Shaping a nanobody against a DUF6504 protein

The starting design is a nanobody that lies along a strand of its target, a DUF6504 domain-containing protein from Bacillota. All structures and outcomes here are computational predictions, judged at the interface rather than measured.

Target sequence: MARLVDRPVERLETGPGGGPRRFRALGRSWTVARVVEVWKDTGCWWAGEGEKVFFRLETACGRLVELYRDQEAGKWFIYRVYD

Starting nanobody: QVQLQESGGGLVQAGGSLRLSCAASGGTSSLIAMAWFRQAPGKAREFAAGINIFLGTTDYEDSVKGRFTISRDNAKNTMYLQMNSLKPEDTAVYYCAAGKRYSSRGAYYPENYDYWGKGTQVTVSS

The two are predicted to dock like this:
């Protein structure tokens, strides 16, 4: 089951190339075990949203999550959580 | 539209080396993945080496590990394949491929890549 959450990430550590390694979101800490998928998407351009880079991540606890980085703002968001 | 141009192919003796280049032009900012595939006569196009442009991670087909090295110059939008200790079995047309999406499970499959070069022939003689 996947839940769309689209909430800010509070703290995030990156590795080479700028990919996420560890982060805090939704009141808990997450450790990235593997980056499963990376893609770019354009937000609502008519509303002024810029390019986002999405990451589908396998976390250390076994849960799959999706993050994105808003490239214009330089901020990270947890987009989707899988059960 | 992304365009890919391979170069560096040719005829080489077994045990020799070649360096392939793939220059990317057009809307290259959308690219996340690049790879080299190869196709020997009478065989399907198969993955040789790939790179996640965003993370810098690389992956190799088992038969080329330790002999081939993929790299990328982000400033020039150019990917390279250094091929050492070449064998006659490496004879193939080598294709540059690029995609807007990287998938760790799907990186080995040609259908997951959006753009392709015309290919460059590599011939390794005994």
């Amino acid at each position: 089951m996947a839940r769309l959450v689209d909430r800010p990430v509070e703290r995030l550590e990156t590795g080479p190339g700028g990919g996420p390694r560890r982060f805090r979101a939704l009141g808990r800490s997450w450790t990235v075990a593997r980056v499963v998928e990376v893609w770019k998407d354009t937000g609502c351009w008519w509303a002024g949203e810029g390019e986002k880079v999405f990451f589908r991540l396998e976390t250390a606890c076994g849960r799959l999550v999706e993050l994105y980085r808003d490239q214009e703002a330089g901020k990270w968001f947890i987009y989707r959580v899988y059960d | 539209q992304v365009q890919l141009q391979e170069s560096g192919g040719g005829l080489v003796q077994a045990g020799g080396s070649l360096r392939l280049s793939c220059a990317a032009s057009g809307g290259t900012s959308s690219l996340i993945a690049m790879a080299w595939f190869r196709q020997a006569p009478g065989k399907a196009r198969e993955f040789a080496a790939g790179i996640n442009i965003f993370l810098g991670t690389t992956d190799y087909e088992d038969s080329v590990k330790g002999r081939f090295t993929i790299s990328r110059d982000n400033a020039k939008n150019t990917m390279y394949l250094q091929m050492n200790s070449l064998k006659p079995e490496d004879t193939a047309v080598y294709y540059c491929a690029a995609g807007k999406r990287y998938s760790s499970r799907g990186a080995y499959y040609p259908e997951n890549y959006d753009y392709w070069g015309k290919g460059t022939q590599v011939t390794v003689s005994s």

Numbering is sequential along each chain. In the binder's CDR3 loop, Tyr102 and Ser104 pair backbone to backbone with target Val38 and Val36, and Arg101 forms a salt bridge with target Glu37. Ile32 in CDR1 rests on the same strand, while Phe54 in CDR2 covers target Val53 and Phe55. Each round alters the parent sequence, the best binder so far.

Round 1 changes leucine 55 to asparagine, lysine 100 to isoleucine, tyrosine 102 to glutamine and serine 104 to arginine. The first two only graze the target; the others pair with its strand. The variant is predicted to be affinity-lowering. It has no reliable pose, so contacts cannot single out a cause.

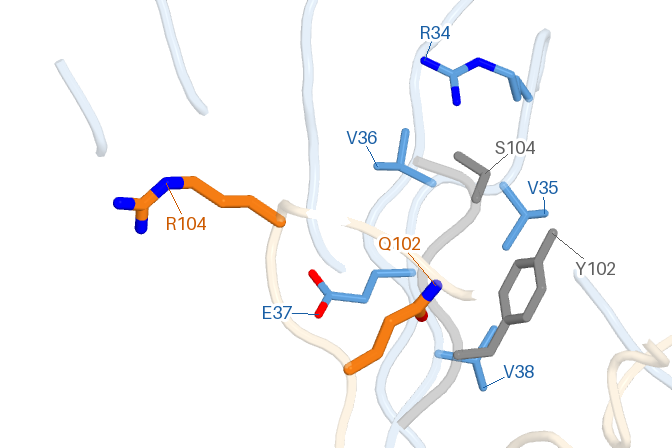
Arg104 and Gln102 overlaid on the parent's pose beside target Arg34 to Val38, with old side chains gray, new ones orange and target residues blue. Each close-up shows one of several predicted models, with close polar atoms joined by dashes; the discussion ignores those that don't recur across predictions.

Round 2 changes asparagine 52 to threonine, arginine 101 to serine and tyrosine 102 to serine. Asn52 brushes target Val38, Tyr102 pairs with it, and Arg101 meets target Glu37 and Trp39. Carrying these substitutions, the binder is expected to bind worse than the parent. Its placement is uncertain, but losing the salt bridge plausibly contributes.

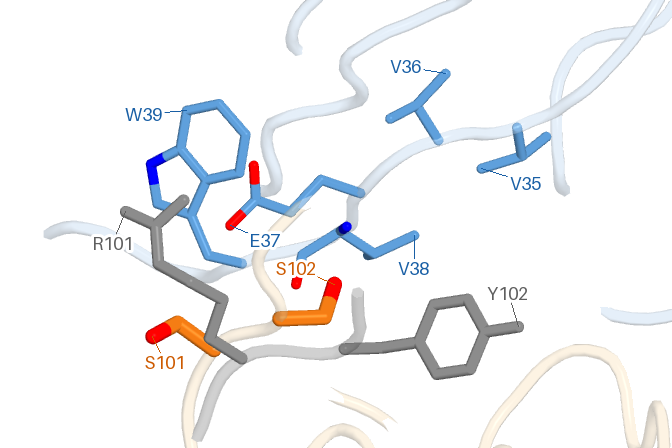
Ser101 and Ser102 overlaid on the parent's pose beside target Val35 to Trp39.

Round 3 changes serine 29 to asparagine, at a CDR1 position whose backbone hydrogen-bonds to target Lys40. Following the substitution, the modelled complex is about equally stable, and the parent stays. The bond persists, as suits a contact made by the backbone.

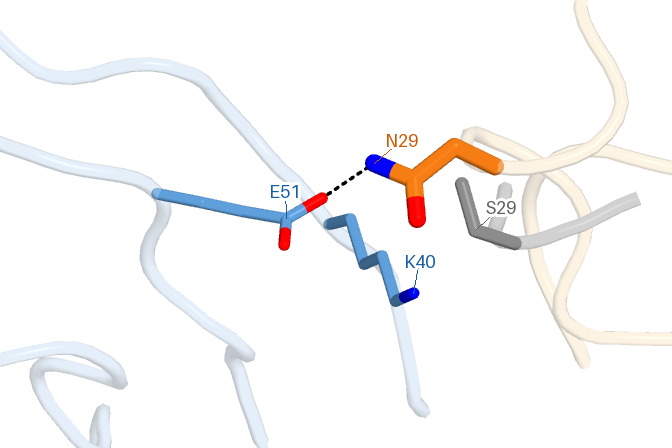
Serine 29 to asparagine, with target Lys40 and Glu51.

Round 4 changes phenylalanine 54 to glycine, where the ring lies against target Val53 and Phe55. This variant is computed to lower affinity. No dependable pose emerges; glycine probably leaves the hydrophobic patch uncovered and loosens CDR2.

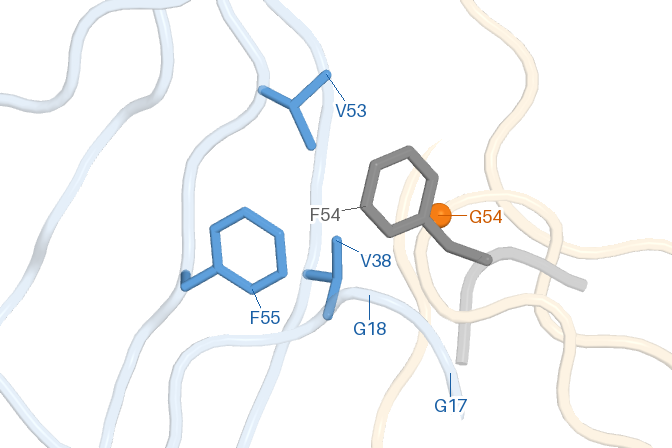
Phenylalanine 54 to glycine, with target Val38, Val53 and Phe55.

Round 5 changes the same phenylalanine 54 to valine. Carrying valine, the binder is predicted to bind better, and it becomes the parent. Val54 keeps both contacts and adds target Val38, against which binder Tyr102 now also packs. A compact, branched hydrophobe seems to fit this patch better than a ring.

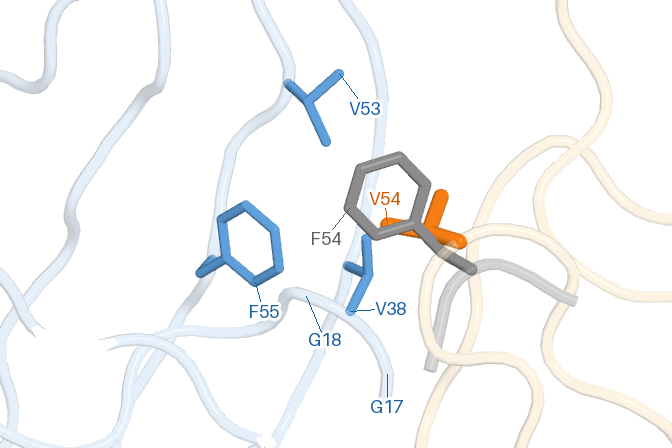
Phenylalanine 54 to valine, with target Val38, Val53 and Phe55.

Round 6 changes isoleucine 32 to threonine, where CDR1 rests on target Val38, Trp39 and Lys40. Following this substitution, the modelled complex is far more stable, and threonine is kept. Thr32 preserves the packing and hydrogen-bonds to the backbone of target Val38. Its hydroxyl likely satisfies a polar group that isoleucine could only cover.

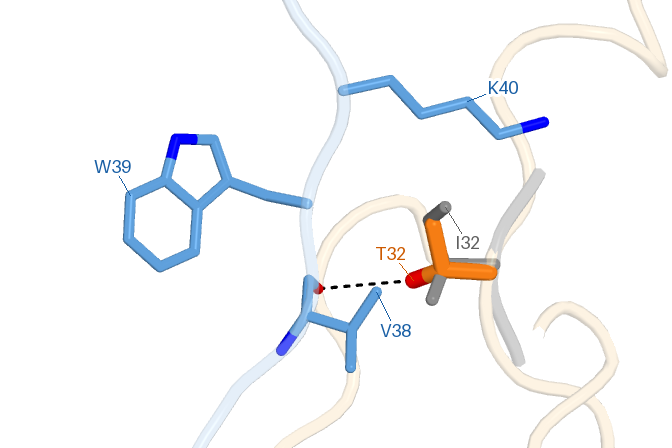
Isoleucine 32 to threonine, with target Val38, Trp39 and Lys40.

Round 7 changes serine 29 to asparagine, serine 104 to alanine and arginine 105 to glutamate. Ser29 bonds to target Lys40, Ser104 bonds to target Arg34 and Val36, and Arg105 sits near that same arginine. The variant is predicted to enhance affinity, and all three substitutions are carried forward. Asn29 adds a hydrogen bond to target Glu51, Ala104 trades its side-chain bonds for packing on target Val36, and Glu105 forms a salt bridge with target Arg34. Turning repulsion into attraction is a plausible reason, though no substitution is isolated.

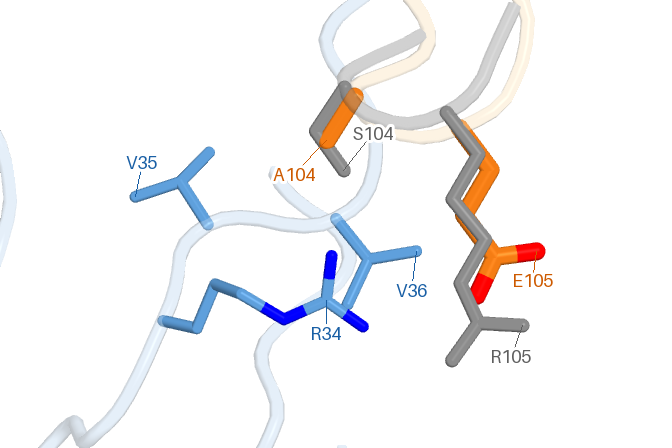
Serine 104 to alanine and arginine 105 to glutamate, with target Arg34 to Val36.

Round 8 changes leucine 55 to isoleucine, lysine 100 to serine, serine 103 to glycine and alanine 104 to tyrosine. Leu55 packs against target Val35 and Phe55, and Ala104 against target Val36; the others make glancing contact. With these substitutions, the binder is expected to bind far worse. It cannot be placed reliably, so crowding by tyrosine or slack from glycine remains conjecture.

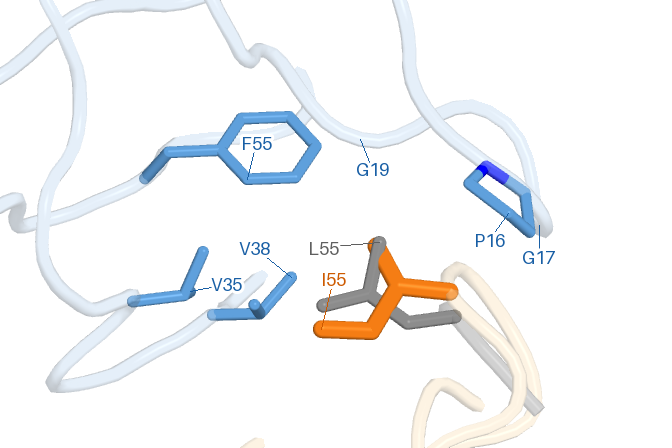
Leucine 55 to isoleucine, with target Val35, Val38 and Phe55.

Round 9 changes leucine 55 to serine, arginine 101 to lysine and alanine 104 to leucine. Their target partners include Val35, Glu37 and Val36, respectively. The resulting complex is predicted to be far less stable, with no clear pose. Serine offers less hydrophobic surface, lysine fewer hydrogen bonds and leucine more bulk, and any of these could matter.

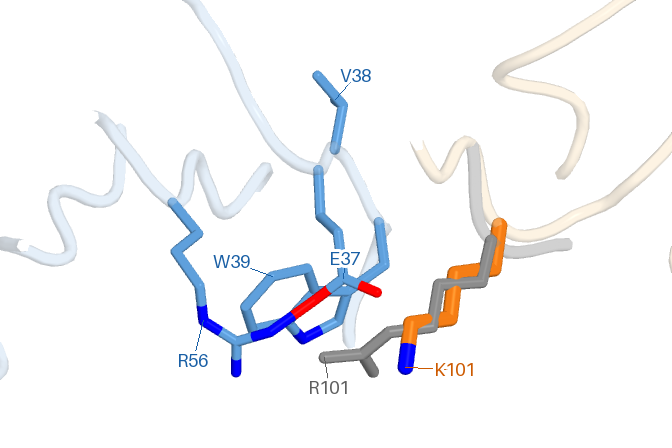
Arginine 101 to lysine, with target Glu37, Trp39 and Arg56.

Round 10 changes threonine 32 to valine, lysine 100 to arginine, tyrosine 102 to asparagine and serine 103 to arginine. Thr32 and Tyr102 both bond to and pack against target Val38, while the others skim the strand. The variant is computed to lower affinity sharply. Val32 loses both contacts with target Val38, Asn102 keeps only its backbone pairing, and binder Leu55 leaves target Phe55. These losses apparently outweigh a new salt bridge from Arg103 to target Glu37.

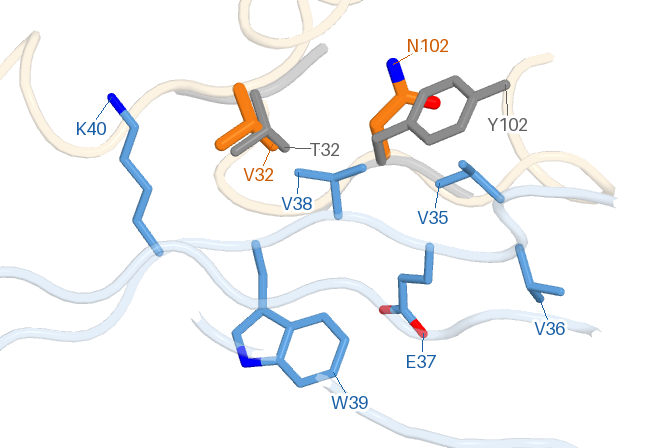
Threonine 32 to valine and tyrosine 102 to asparagine, with target Val35 to Lys40.

Round 11 changes only tyrosine 102 to isoleucine, replacing a residue that lies over target Glu37 and Val38. Carrying isoleucine, the binder is predicted to bind far worse. No trustworthy pose results, but hydrophobicity alone seems insufficient here, and the flat ring may matter.

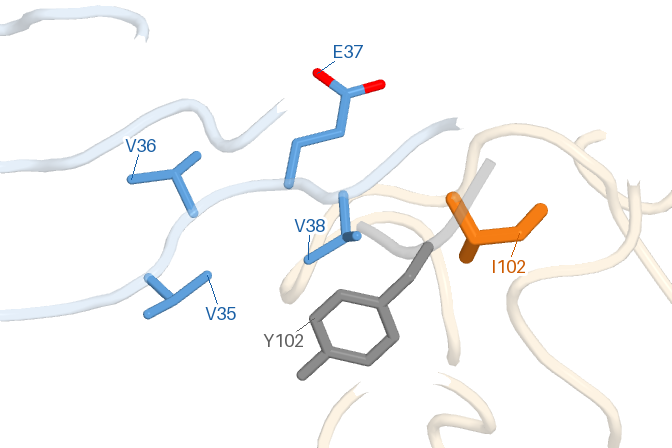
Tyrosine 102 to isoleucine, with target Val35 to Val38.

Round 12 changes asparagine 29 to serine, asparagine 52 to serine, alanine 104 to serine and glutamate 105 to arginine. Their target partners include Glu51, Val38, Val36 and Arg34, respectively. Following these substitutions, the modelled complex is far less stable. Ser104 regains hydrogen bonds, but the bond to target Glu51 disappears, Ser52 loses touch and Arg105 again faces target Arg34. Renewed repulsion probably contributes.

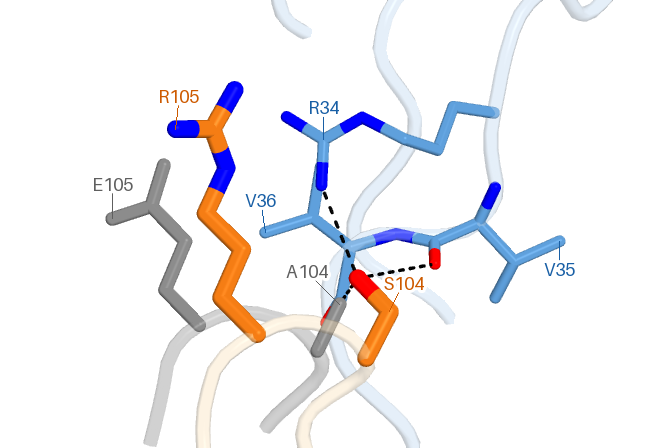
Alanine 104 to serine and glutamate 105 to arginine, with target Arg34 to Val36.

Round 13 changes serine 30 to glutamine, lysine 100 to leucine, tyrosine 102 to phenylalanine and alanine 107 to arginine. Tyr102 lies on the strand, Lys100 brushes target Val38 to Lys40, and the others have no lasting contact. The variant is predicted to be affinity-enhancing and becomes the parent. Phe102 keeps the pairing and packing with target Val38, and binder Arg101 regains packing on target Glu37. Gln30 and Leu100 touch lightly, while Arg107 stays unengaged. Removing a positive charge near target Lys40 may help, but the contacts do not settle the cause.

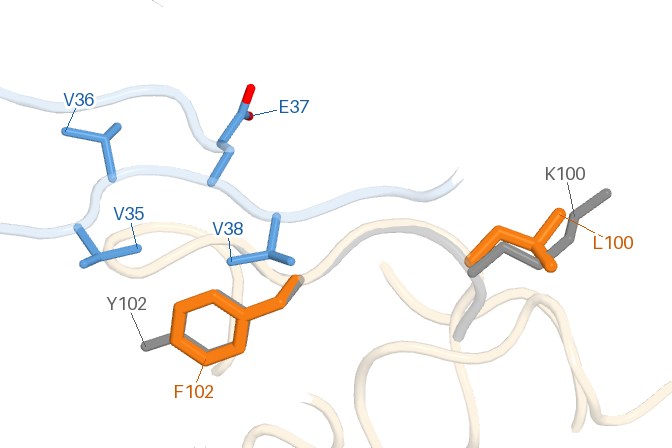
Tyrosine 102 to phenylalanine and lysine 100 to leucine, with target Val35 to Val38.

Round 14 changes leucine 55 to glutamine, where CDR2 meets target Val35 and Phe55. Carrying glutamine, the binder is expected to bind worse. Gln55 retains those neighbours and adds target Gly19, but binder Val54 slips off target Val53. A polar amide probably suits this hydrophobic surface less well.

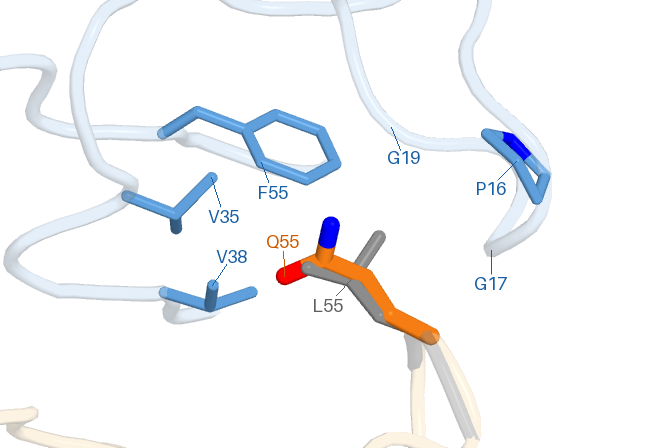
Leucine 55 to glutamine, with target Gly19, Val35 and Phe55.

Round 15 changes threonine 32 to valine, asparagine 52 to glycine, phenylalanine 102 to arginine and glutamate 105 to leucine. The first three touch target Val38, and Glu105 pairs with target Arg34. Afterwards, the predicted complex is far less stable, and its geometry is unresolved. Removing a hydroxyl, a ring and a complementary charge together likely weakens several anchors.

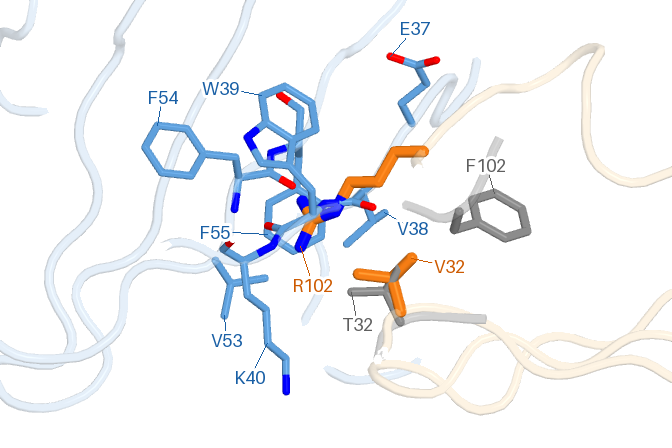
Arg102 and Val32 overlaid on the parent's pose beside target Glu37 to Lys40 and Val53 to Phe55.

Round 16 changes glutamine 30 to serine, threonine 32 to leucine and valine 54 to leucine. Gln30 skims target Lys40 to Thr42, Thr32 bonds to the strand, and Val54 covers target Val38, Val53 and Phe55. The variant is computed to be affinity-lowering. Ser30 disengages, Leu32 packs without the hydrogen bond, Leu54 retains only target Phe55, and binder Arg101 loses packing on target Glu37. Either leucine could be the poorer fit.

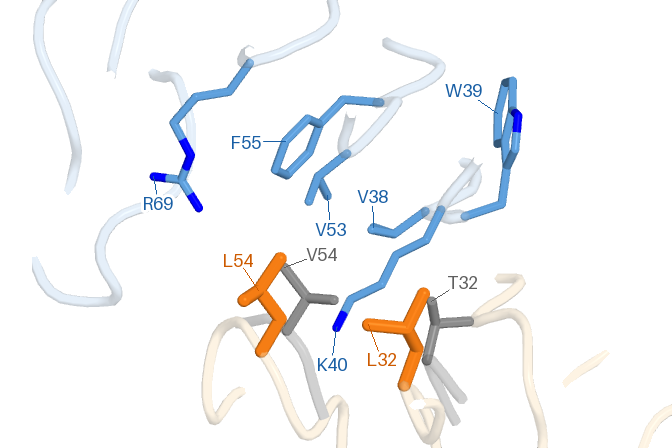
Valine 54 and threonine 32 to leucine, with target Val38 to Lys40, Val53 and Phe55.

Round 17 changes threonine 32 to serine, leucine 100 to tyrosine, phenylalanine 102 to leucine and alanine 104 to isoleucine. All four line the target strand between Val36 and Lys40. Carrying this set, the binder is predicted to bind far worse. Ser32 bonds to the backbone of target Lys40 instead of Val38, and both it and Leu102 lack packing. Ile104 reaches target Val35, but binder Asn29, Val54 and Leu55 each lose a contact, suggesting that the loops shift.

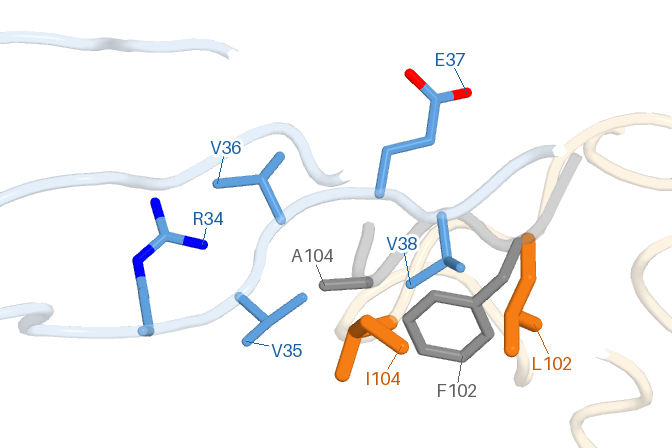
Alanine 104 to isoleucine and phenylalanine 102 to leucine, with target Arg34 to Val38.

Round 18 changes asparagine 52 to serine, at a CDR2 position that just brushes target Val38. Following this substitution, the modelled complex is less stable. Ser52 makes no lasting contact, while binder Leu55 gains packing on target Val38. These contacts do not explain the loss; asparagine may help shape the loop.

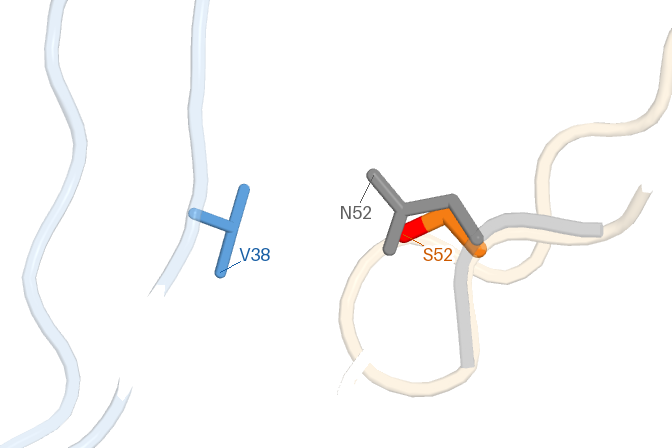
Asparagine 52 to serine, with target Val38.

Round 19 changes arginine 101 to serine. The arginine bridges to target Glu37 and lies against target Trp39, close to the like charge of target Arg56. The variant is predicted to lower affinity. Ser101 only grazes the strand, so the salt bridge and packing seem worth more than relief from repulsion.

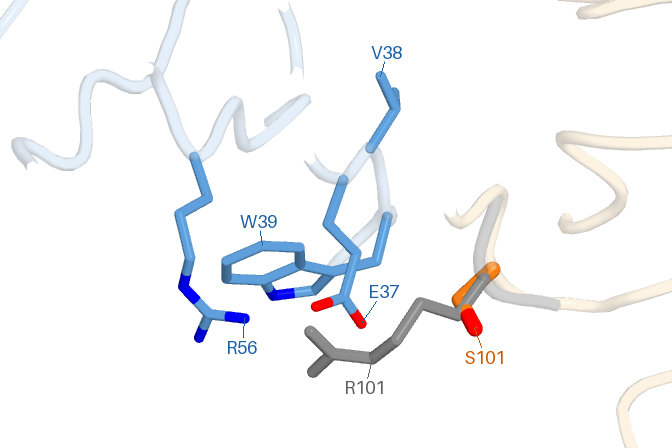
Arginine 101 to serine, with target Glu37, Trp39 and Arg56.

The best design overall comes from round 13 and includes the substitutions of rounds 5, 6 and 7. Its interface is confidently modelled, and it is predicted to bind far better than the start.

Final nanobody: QVQLQESGGGLVQAGGSLRLSCAASGGTNQLTAMAWFRQAPGKAREFAAGINIVLGTTDYEDSVKGRFTISRDNAKNTMYLQMNSLKPEDTAVYYCAAGLRFSAEGRYYPENYDYWGKGTQVTVSS

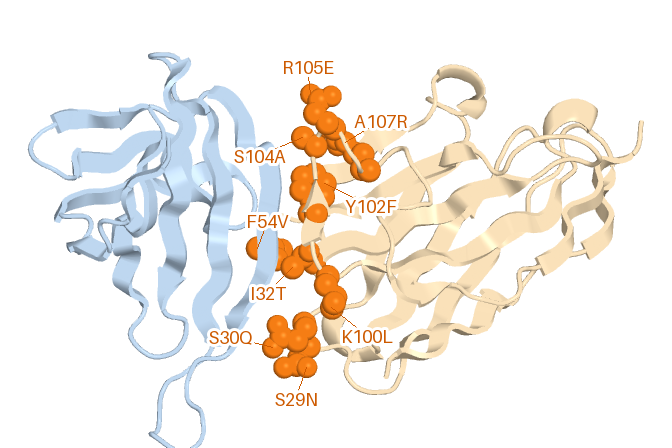
The final complex, with the target pale blue, the binder pale orange and side chains that differ from the start as orange spheres.

The predictions favor a binder that follows the target strand from Arg34 to Lys40, pairing backbones through binder positions 102 and 104. Position 102 prefers an aromatic ring, while alanine serves at 104. Position 32 favors threonine, which both packs and bonds to the backbone of target Val38, and position 29 reaches target Lys40 through its own backbone. Charges should be complementary, with Arg101 facing target Glu37 and Glu105 facing target Arg34, although the glutamate is never tested alone. In CDR2, Val54 and Leu55 suit the hydrophobic patch around target Phe55, and Asn52 is worth keeping despite its faint contact.

The same predictions argue against glycine at binder position 54, a polar side chain at 55, serine at 52 or 101, and loss of the ring at 102. Bulk at 104 and positive charge at 105 also look unfavorable, though that evidence comes only from combined substitutions.